Target, a DUF4936 domain-containing protein from Burkholderiales: MRELFIYYRAKAGDAEALSAAVLAAQALLQSAWPGLQARLLRRPDSRDEHHTWMETYAFAPHGIDDTLARQIEAQLAAVLAPWIVGPRHCEGFVPCAS

Starting antibody Fv, with heavy (HC) and light (LC) chains each numbered sequentially: VH: QVQLVQSGAEVKKPGSSVKVSCKASGYTSTIAFTSWVRQAPGQGLEYLGIIDIPAGMTNYNEKFKGRVTITADKSTSTAYMELSSLRSEDTAVYYCARIDFNGGPGYSSKFVWGQGTMVTVSS VL: DVVMTQSPLSLPVTLGQPASISCRSSQSLLDSNGFNLLYWFQQRPGQSPRRLIYEVSNRDSGVPDRFSGSGSGTDFTLKISRVEAEDVGVYYCMQGRHYPITFGQGTKLEIK

Predicted complex (target, then binder):
């Protein structure tokens, strides 16, 4: 089952506003799609006054198909537009232990 | 504000199908979902399924095993729920509900219900 | 399916007194970010349901502050600090964590 990973950088000073917006959007997505699991993480260090952020998504039992992946990416990109520094990287992975 | 207007009440015979419409008007956002819930007379609420209006993706309650079909027409801002092979126990008020996420100040969601559509299944 | 159990199912309350409704889920409603995806709805007589509380404790816009929610994991509570006449109706909890979405049986609140 494919999982979706999206990562990007943003200014460390914007961390509270960024996380609030993404967590609100993720909660909405999970309520609409109850099998969807969503997380927001960041690296503990800030380098050059920026954080690296990671969003993860998994959807049991079907996995994240291309349509759902595009929807998640588009919706979260719109939410994140005020804070993103550089590109959002969007990658699919499969679990090795299945 | 988003408002949902549903089609009128219907009386159906067992074995037939019903298609209920739900038209949205007012402001909409980039993150929005329409769900369908029913309530038999004197009973609680039961989830049927959901559609992502922009993408057309659906998720159904397995209890209805292919009897329910949810669709949308983006050009008219209308969602539809069709229930086939009707039985007397399908007699209920059918509601649509829409969730719009506003990523503006406060990062809120709006949750709005339609007025309900009574579907009566009788011989 | 996740079973949502409400208690009590019938709740007669004297006007101006507090009310409390319990909701218990058969599975944890906690997500990976630490949110409990538990919601409360009110259905006044003859009306469509409306959402009161999202994610355990957050009041929707226009919901009076006499309504509050609490709980975590599998046990949740809706409280009304001072019941008013317009609070008559049926109250439902709903879980949005597990497929499919499921509701509690409802609690009918009445003024005695």
């Amino acid at each position: 089952m494919r999982e979706l990973f999206i990562y990007y950088r943003a200014k460390a000073g914007d961390a509270e506003a960024l996380s609030a917006a993404v967590l609100a959007a993720q909660a909405l997505l999970q309520s609409a799609w109850p099998g969807l699991q969503a997380r927001l993480l960041r690296r503990p260090d800030s380098r050059d006054e920026h954080h690296t952020w990671m969003e993860t998504y998994a959807f049991a039992p079907h996995g994240i198909d291309d349509t759902l992946a595009r929807q998640i990416e588009a919706q979260l990109a719109a939410v994140l537009a005020p804070w993103i520094v550089g590109p959002r990287h969007c990658e699919g992975f499969v679990p090795c232990a299945s | 504000q988003v408002q949902l207007v549903q089609s009128g009440a219907e009386v159906k015979k067992p074995g037939s199908s019903v298609k209920v419409s739900c038209k949205a008007s007012g402001y909409t956002s980039t993150i929005a979902f329409t769900s369908w819930v029913r309530q038999a007379p004197g009973q609680g609420l039961e989830y049927l399924g959901i559609i992502d209006i922009p993408a057309g993706m659906t998720n159904y309650n397995e209890k209805f095993k292919g009897r329910v079909t949810i669709t949308a027409d983006k050009s008219t801002s209308t969602a539809y729920m069709e229930l086939s092979s009707l039985r007397s126990e399908d007699t209920a008020v059918y509601y649509c509900a829409r969730i719009d996420f506003n990523g503006g100040p406060g990062y809120s969601s709006k949750f709005v219900w339609g007025q309900g559509t009574m579907v009566t299944v009788s011989s | 399916d996740v079973v949502m159990t409400q208690s009590p199912l019938s709740l007669p309350v004297t006007l101006g007194q507090p009310a409390s409704i319990s909701c218990r889920s058969s599975q944890s409603l906690l997500d990976s970010n630490g949110f409990n995806l538990l919601y409360w709805f009110q259905q006044r007589p003859g009306q469509s349901p409306r959402r009161l509380i999202y994610e355990v404790s957050n009041r929707d816009s226009g919901v009076p502050d006499r309504f509050s929610g609490s709980g975590s994991g599998t046990d949740f509570t809706l409280k009304i600090s001072r019941v008013e006449a317009e609070d008559v109706g049926v109250y439902y909890c709903m879980q949005g964590r597990h497929y499919p979405i499921t509701f509690g049986q409802g609690t009918k609140l009445e003024i005695k």

All structures and outcomes here are computed predictions, untested by experiment.

## Variant 1: HC F33A

HC F33A greatly reduces predicted binding relative to the starting design. In CDR-H1, the phenylalanine lies against target L28, L29, A32 and W33. Alanine probably leaves this hydrophobic patch uncovered, and the variant cannot be placed reliably on the target.

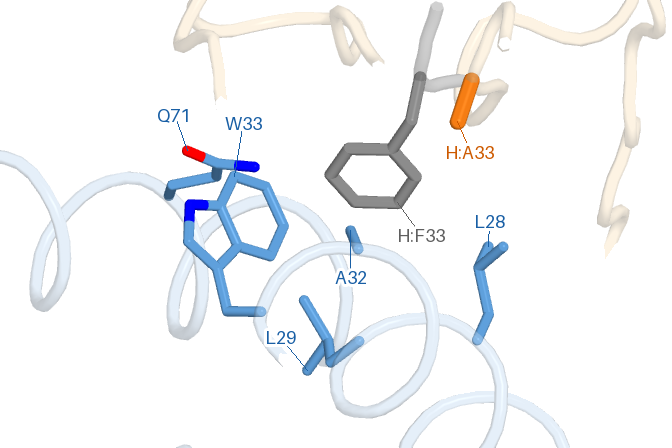
HC F33A with target L28, L29, A32, W33 and Q71, showing the old side chain in gray, the new in orange and the target in blue. Only one of the repeated predictions is pictured each time, with dashes for its possible hydrogen bonds; the text goes by what most predictions agree on, which may be fewer bonds.

## Variant 2: HC D52N

With HC D52N, predicted binding is sharply reduced. The CDR-H2 aspartate touches target W33 and hydrogen-bonds to target Q71. Asparagine is similar in size but neutral, with a donor replacing one acceptor oxygen. That may upset the bonding, though its placement is uncertain.

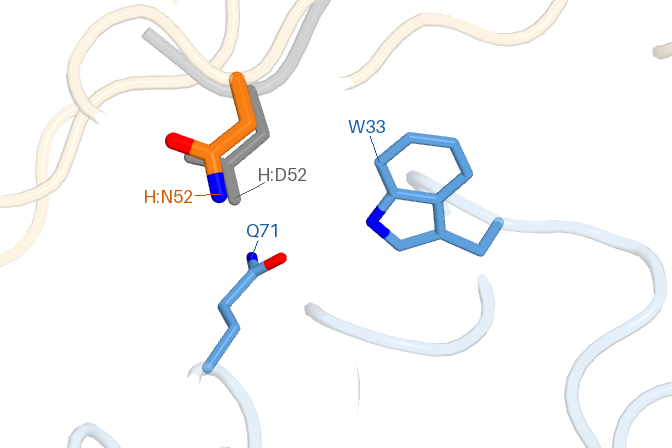
HC D52N overlaid on the earlier pose, with target W33 and Q71.

## Variant 3: LC N33L and G96L

Together, LC N33L and G96L greatly reduce predicted binding. LC N33, in CDR-L1, hydrogen-bonds to target Q26 and the backbone of target A38 and L40, which a leucine side chain cannot do. LC G96, in CDR-L3, grazes target Q30, S31 and P34. No dependable complex emerges, and either edit could be responsible.

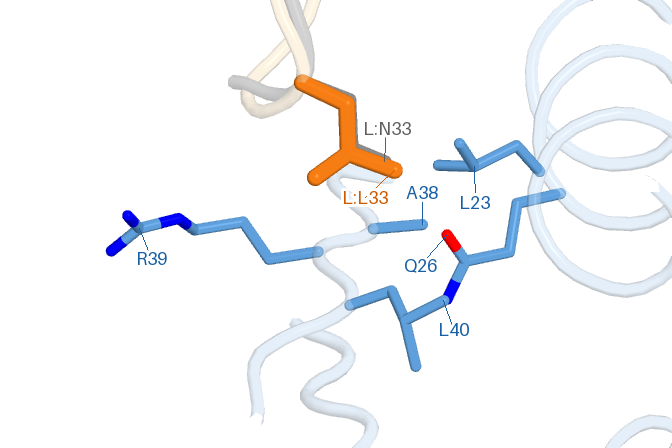
LC N33L overlaid on the earlier pose, with target L23, Q26, A38, R39 and L40.

## Variant 4: LC D31N

LC D31N greatly improves predicted binding, and this variant becomes the running best. The CDR-L1 aspartate only rests against target Q30, whereas asparagine also hydrogen-bonds to it, plausibly because its amide can donate as well as accept. Elsewhere, HC D52 gains a hydrogen bond to target Q75, HC T30 meets target A78, and HC A55 meets target Q71.

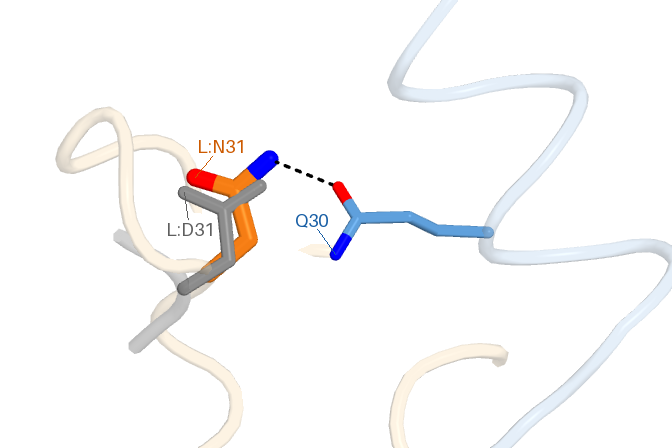
LC D31N beside target Q30.

## Variant 5: LC G96Y

LC G96Y leaves predicted binding far below that of the running best, with no well-defined pose. Glycine only skims target Q30, S31 and P34, so an aromatic ring may have no room here. Crowding would also fit the earlier leucine result.

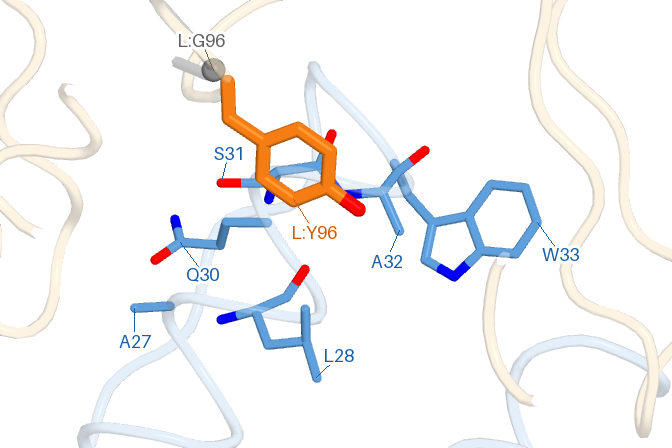
LC G96Y overlaid on the earlier pose, with target A27, L28 and Q30 through W33.

## Variant 6: HC P54K and G103F

Combining HC P54K and G103F strongly reduces predicted binding. The CDR-H2 proline brushes target Q71, and the CDR-H3 glycine brushes target V79. Such light contacts explain little, and the new ones are uncertain. Either edit might alter loop shape or add unwelcome bulk.

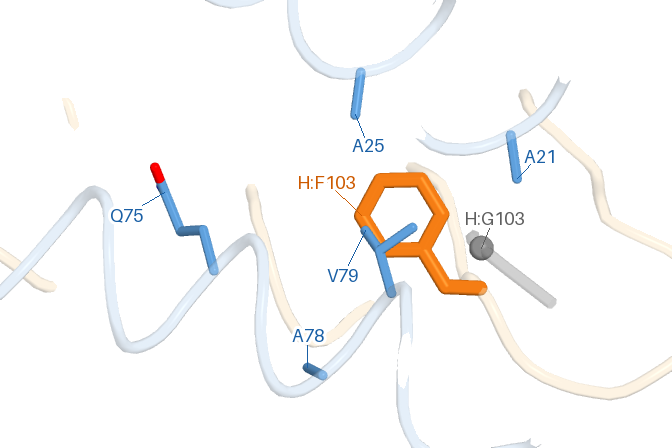
HC G103F overlaid on the earlier pose, with target A21, A25, Q75, A78 and V79.

## Variant 7: LC S32R and R97T

With LC S32R and R97T, predicted binding is essentially unchanged, and neither edit is kept. In CDR-L1, arginine trades serine's hydrogen bond to the target A38 backbone for one to target Q37, while staying against target R39. In CDR-L3, threonine loses faint contacts with target P34 and G35. Both positions appear tolerant.

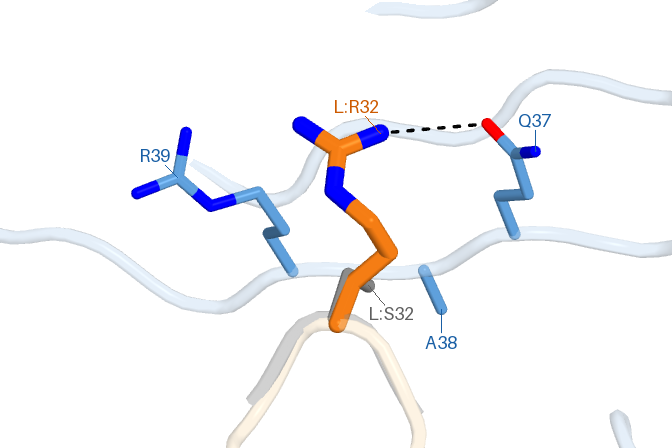
LC S32R with target Q37, A38 and R39.

## Variant 8: HC F33V

HC F33V reduces predicted binding by a wide margin and yields no trustworthy pose. Valine is hydrophobic but probably too short to span target L28, L29, A32 and W33 as the ring does. Alongside the alanine result, this suggests that size matters.

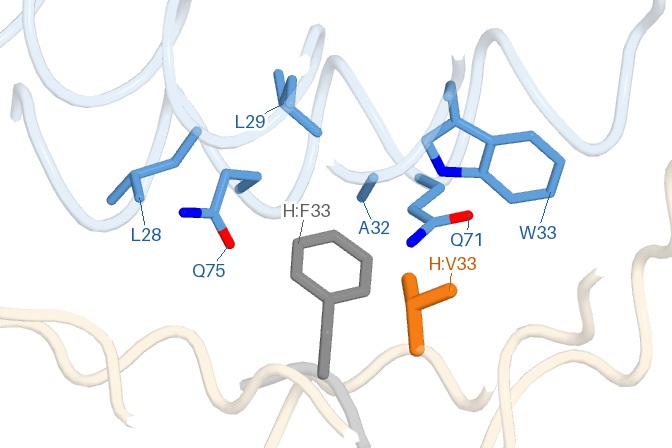
HC F33V with target L28, L29, A32, W33, Q71 and Q75.

## Variant 9: HC D52N and LC N31H

Pairing HC D52N with LC N31H greatly reduces predicted binding. The edits alter the hydrogen-bond partners of target Q71 and Q75 (HC D52) and target Q30 (LC N31), and the resulting arrangement is uncertain. HC D52N was already damaging alone, so histidine's effect cannot be judged.

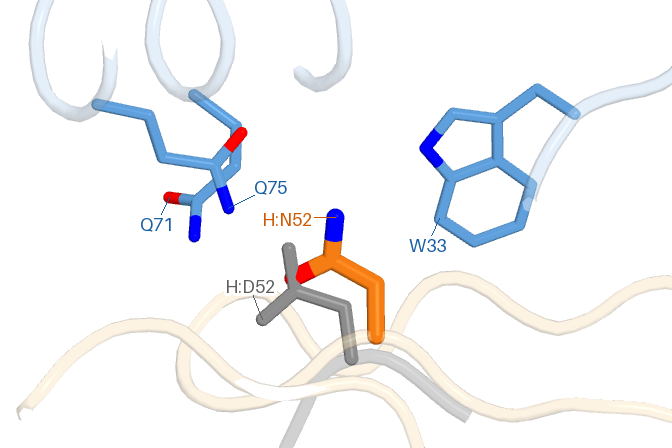
HC D52N overlaid on the earlier pose, with target W33, Q71 and Q75.

## Variant 10: HC M57L

HC M57L improves predicted binding and joins LC D31N in the running best. At this CDR-H2 position, both side chains touch target W33, T67, L68 and Q71, so the contacts alone do not explain the gain. The less flexible leucine may fill the site at a lower entropic cost.

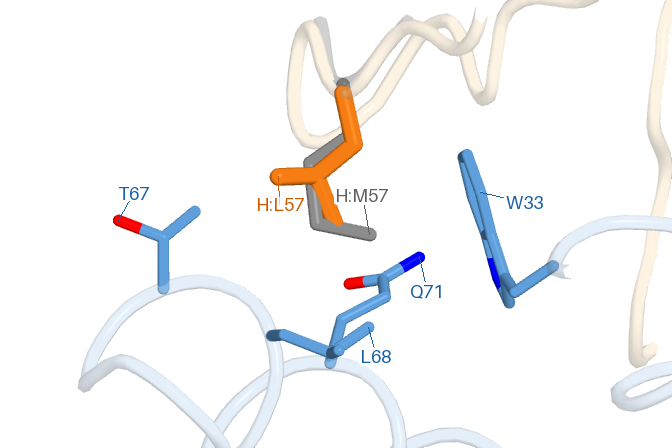
HC M57L with target W33, T67, L68 and Q71.

## Variant 11: HC A55H and LC L37S

After HC A55H and LC L37S, predicted binding is much reduced. The CDR-H2 alanine sits against target Q71, and the CDR-L1 leucine against target A27. Histidine may crowd its site, while serine gives up nonpolar surface. The effects cannot be separated, and the new pose is unreliable.

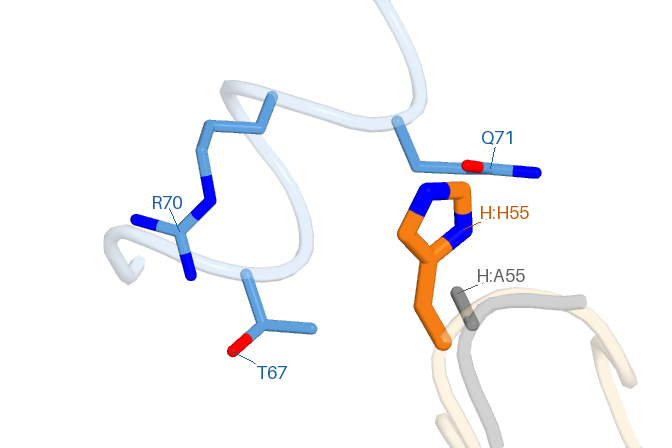
HC A55H overlaid on the earlier pose, with target T67, R70 and Q71.

## Variant 12: HC N59D and LC Y99L

HC N59D with LC Y99L sharply reduces predicted binding and leaves the complex ill-defined. The CDR-H2 asparagine contacts target W33, and the CDR-L3 tyrosine contacts target P34. A new charge beside tryptophan or the loss of a ring against proline could each be costly.

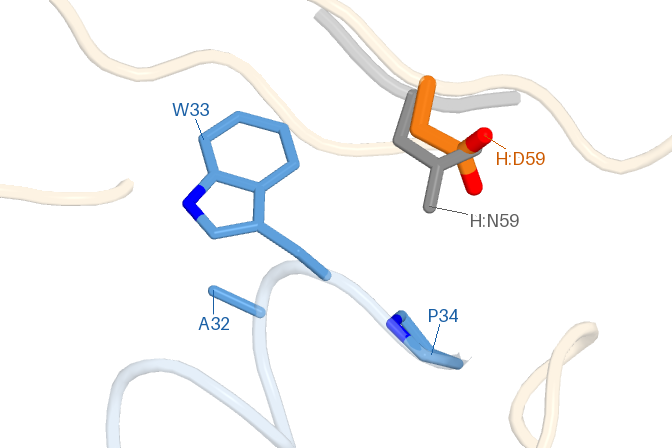
HC N59D overlaid on the earlier pose, with target A32, W33 and P34.

## Variant 13: HC I31N

HC I31N brings a large reduction in predicted binding. The CDR-H1 isoleucine nestles against target L28, Q75 and V79. Polar asparagine probably suits this largely hydrophobic surface poorly, though its own contacts cannot be assigned.

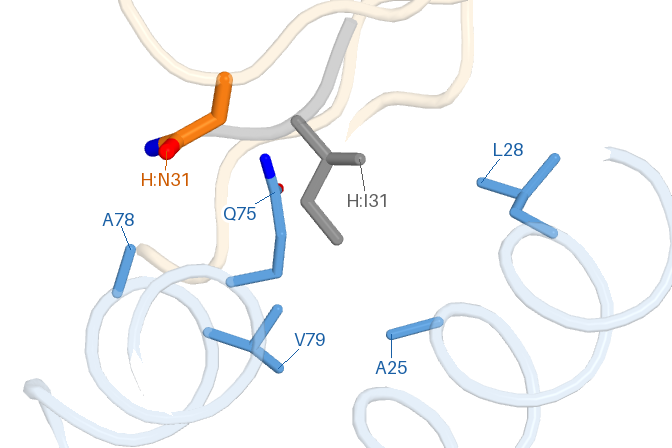
HC I31N with target A25, L28, Q75, A78 and V79.

## Variant 14: LC N33D

With LC N33D, predicted binding is greatly reduced and no clear pose remains. Asparagine touches target L23 and hydrogen-bonds to target Q26 and the backbone of target A38 and L40. Aspartate keeps the shape but, like leucine, has no side-chain donor, suggesting that the amide matters.

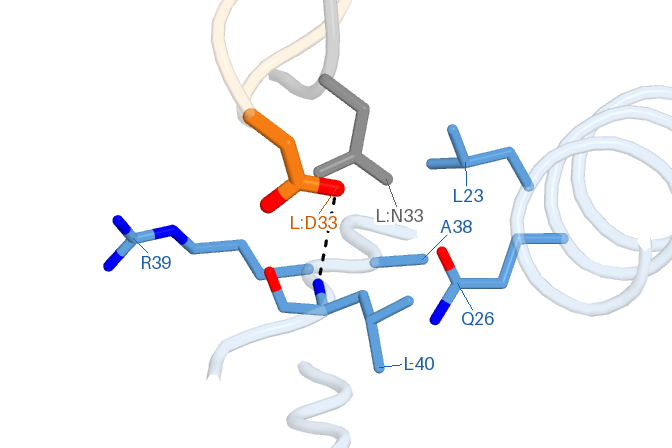
LC N33D with target L23, Q26, A38, R39 and L40.

## Variant 15: LC F35I and R97K

LC F35I and R97K together improve predicted binding, and both enter the running best. In CDR-L1, isoleucine keeps phenylalanine's contact with target L23, while lysine, like arginine, only grazes the target. LC L37, E55 and I101 regain contacts with target Q30, A27 and P34, respectively. The smaller side chains may let the LC settle closer, but neither can be credited alone.

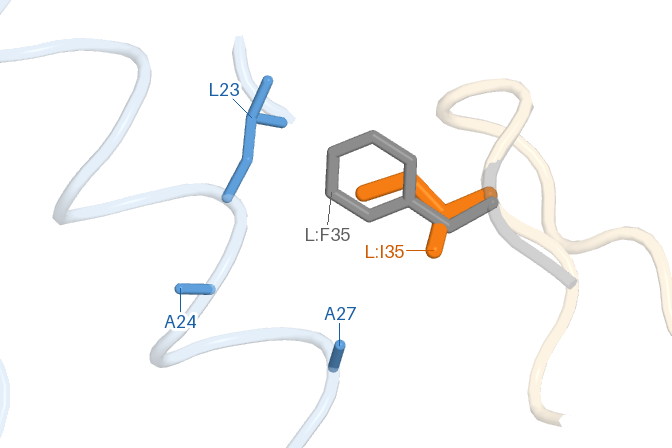
LC F35I with target L23, A24 and A27.

## Variant 16: HC G103W and P105F

HC G103W plus P105F strongly reduces predicted binding. In CDR-H3, tryptophan reaches target A25, Q75 and V79, where glycine hardly touched. However, phenylalanine loses proline's contacts with target P82 and W83, HC T30 leaves target A78 and V79, and HC F33 leaves target L28. The added bulk seems to displace existing packing.

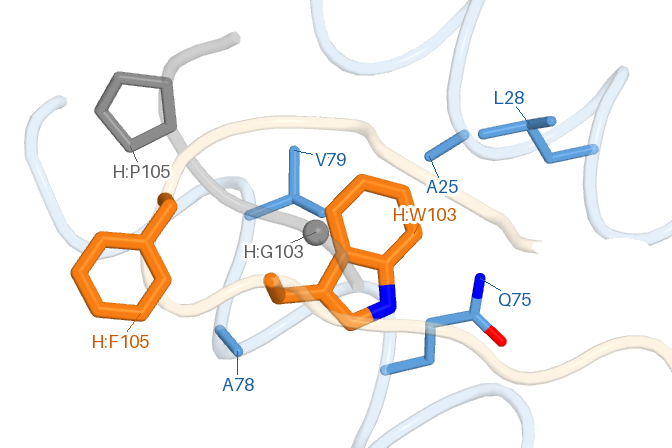
HC G103W and P105F, with the old binder overlaid on the new pose, near target A25, L28, Q75, A78 and V79.

## Variant 17: HC L57W

With HC L57W, predicted binding is much reduced. Tryptophan retains contact with target W33 but exchanges target T67 and L68 for target F59. HC N59 separates from target W33, HC P105 from target W83, and HC G104 loses its backbone hydrogen bond to target V79. The ring is probably too large for a site that accommodates methionine and leucine.

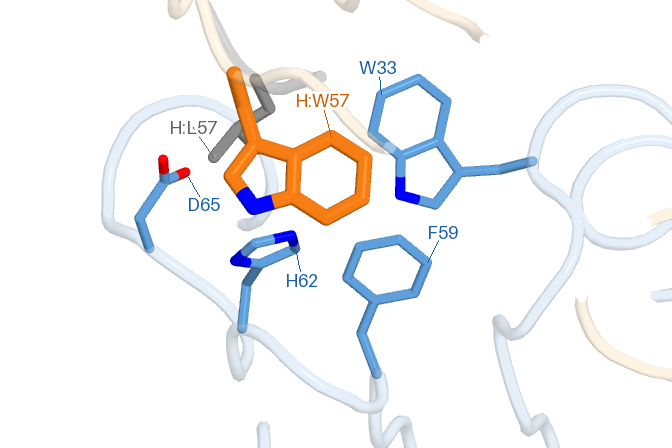
HC L57W, with the old binder overlaid on the new pose, near target W33, F59, H62 and D65.

## Variant 18: HC D52N

Applied to the current running best, HC D52N again greatly reduces predicted binding and gives no reliable pose. Aspartate hydrogen-bonds to target Q71 and Q75, and the gains elsewhere apparently cannot make up for losing its carboxylate.

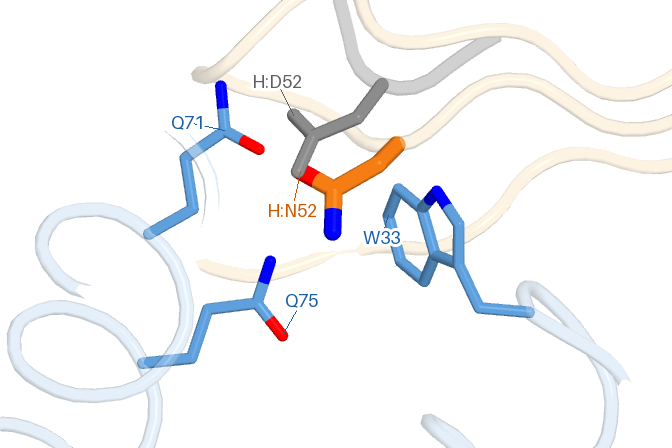
HC D52N with target W33, Q71 and Q75.

## What the predictions favor

The best design overall is variant 15, which carries HC M57L and LC D31N, F35I and R97K. Its predicted binding is greatly improved over the start, and its interface is modelled with confidence.

Its sequence: VH: QVQLVQSGAEVKKPGSSVKVSCKASGYTSTIAFTSWVRQAPGQGLEYLGIIDIPAGLTNYNEKFKGRVTITADKSTSTAYMELSSLRSEDTAVYYCARIDFNGGPGYSSKFVWGQGTMVTVSS VL: DVVMTQSPLSLPVTLGQPASISCRSSQSLLNSNGINLLYWFQQRPGQSPRRLIYEVSNRDSGVPDRFSGSGSGTDFTLKISRVEAEDVGVYYCMQGKHYPITFGQGTKLEIK

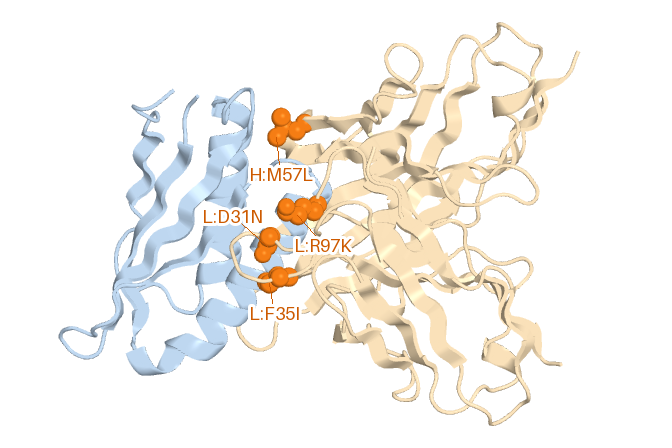
The final complex, with the target pale blue, the binder pale orange and side chains that differ from the start as orange spheres.

Against the target's helices, the predictions favor well-fitted hydrophobic side chains: phenylalanine at HC 33 and isoleucine at HC 31 around target L28, and leucine at HC 57 beside target W33. The target's glutamines call for specific polar partners: aspartate at HC 52 for Q71 and Q75, asparagine at LC 31 for Q30, and asparagine at LC 33 for Q26 and the nearby strand backbone. LC I35 and K97 are favored as a pair.

The predictions argue against shrinking HC F33, making HC I31 polar, exchanging acid and amide in those favored polar partners, and putting large rings at HC 57 or LC 96. Bulk at HC 103 also looks risky, though it appears only alongside other edits.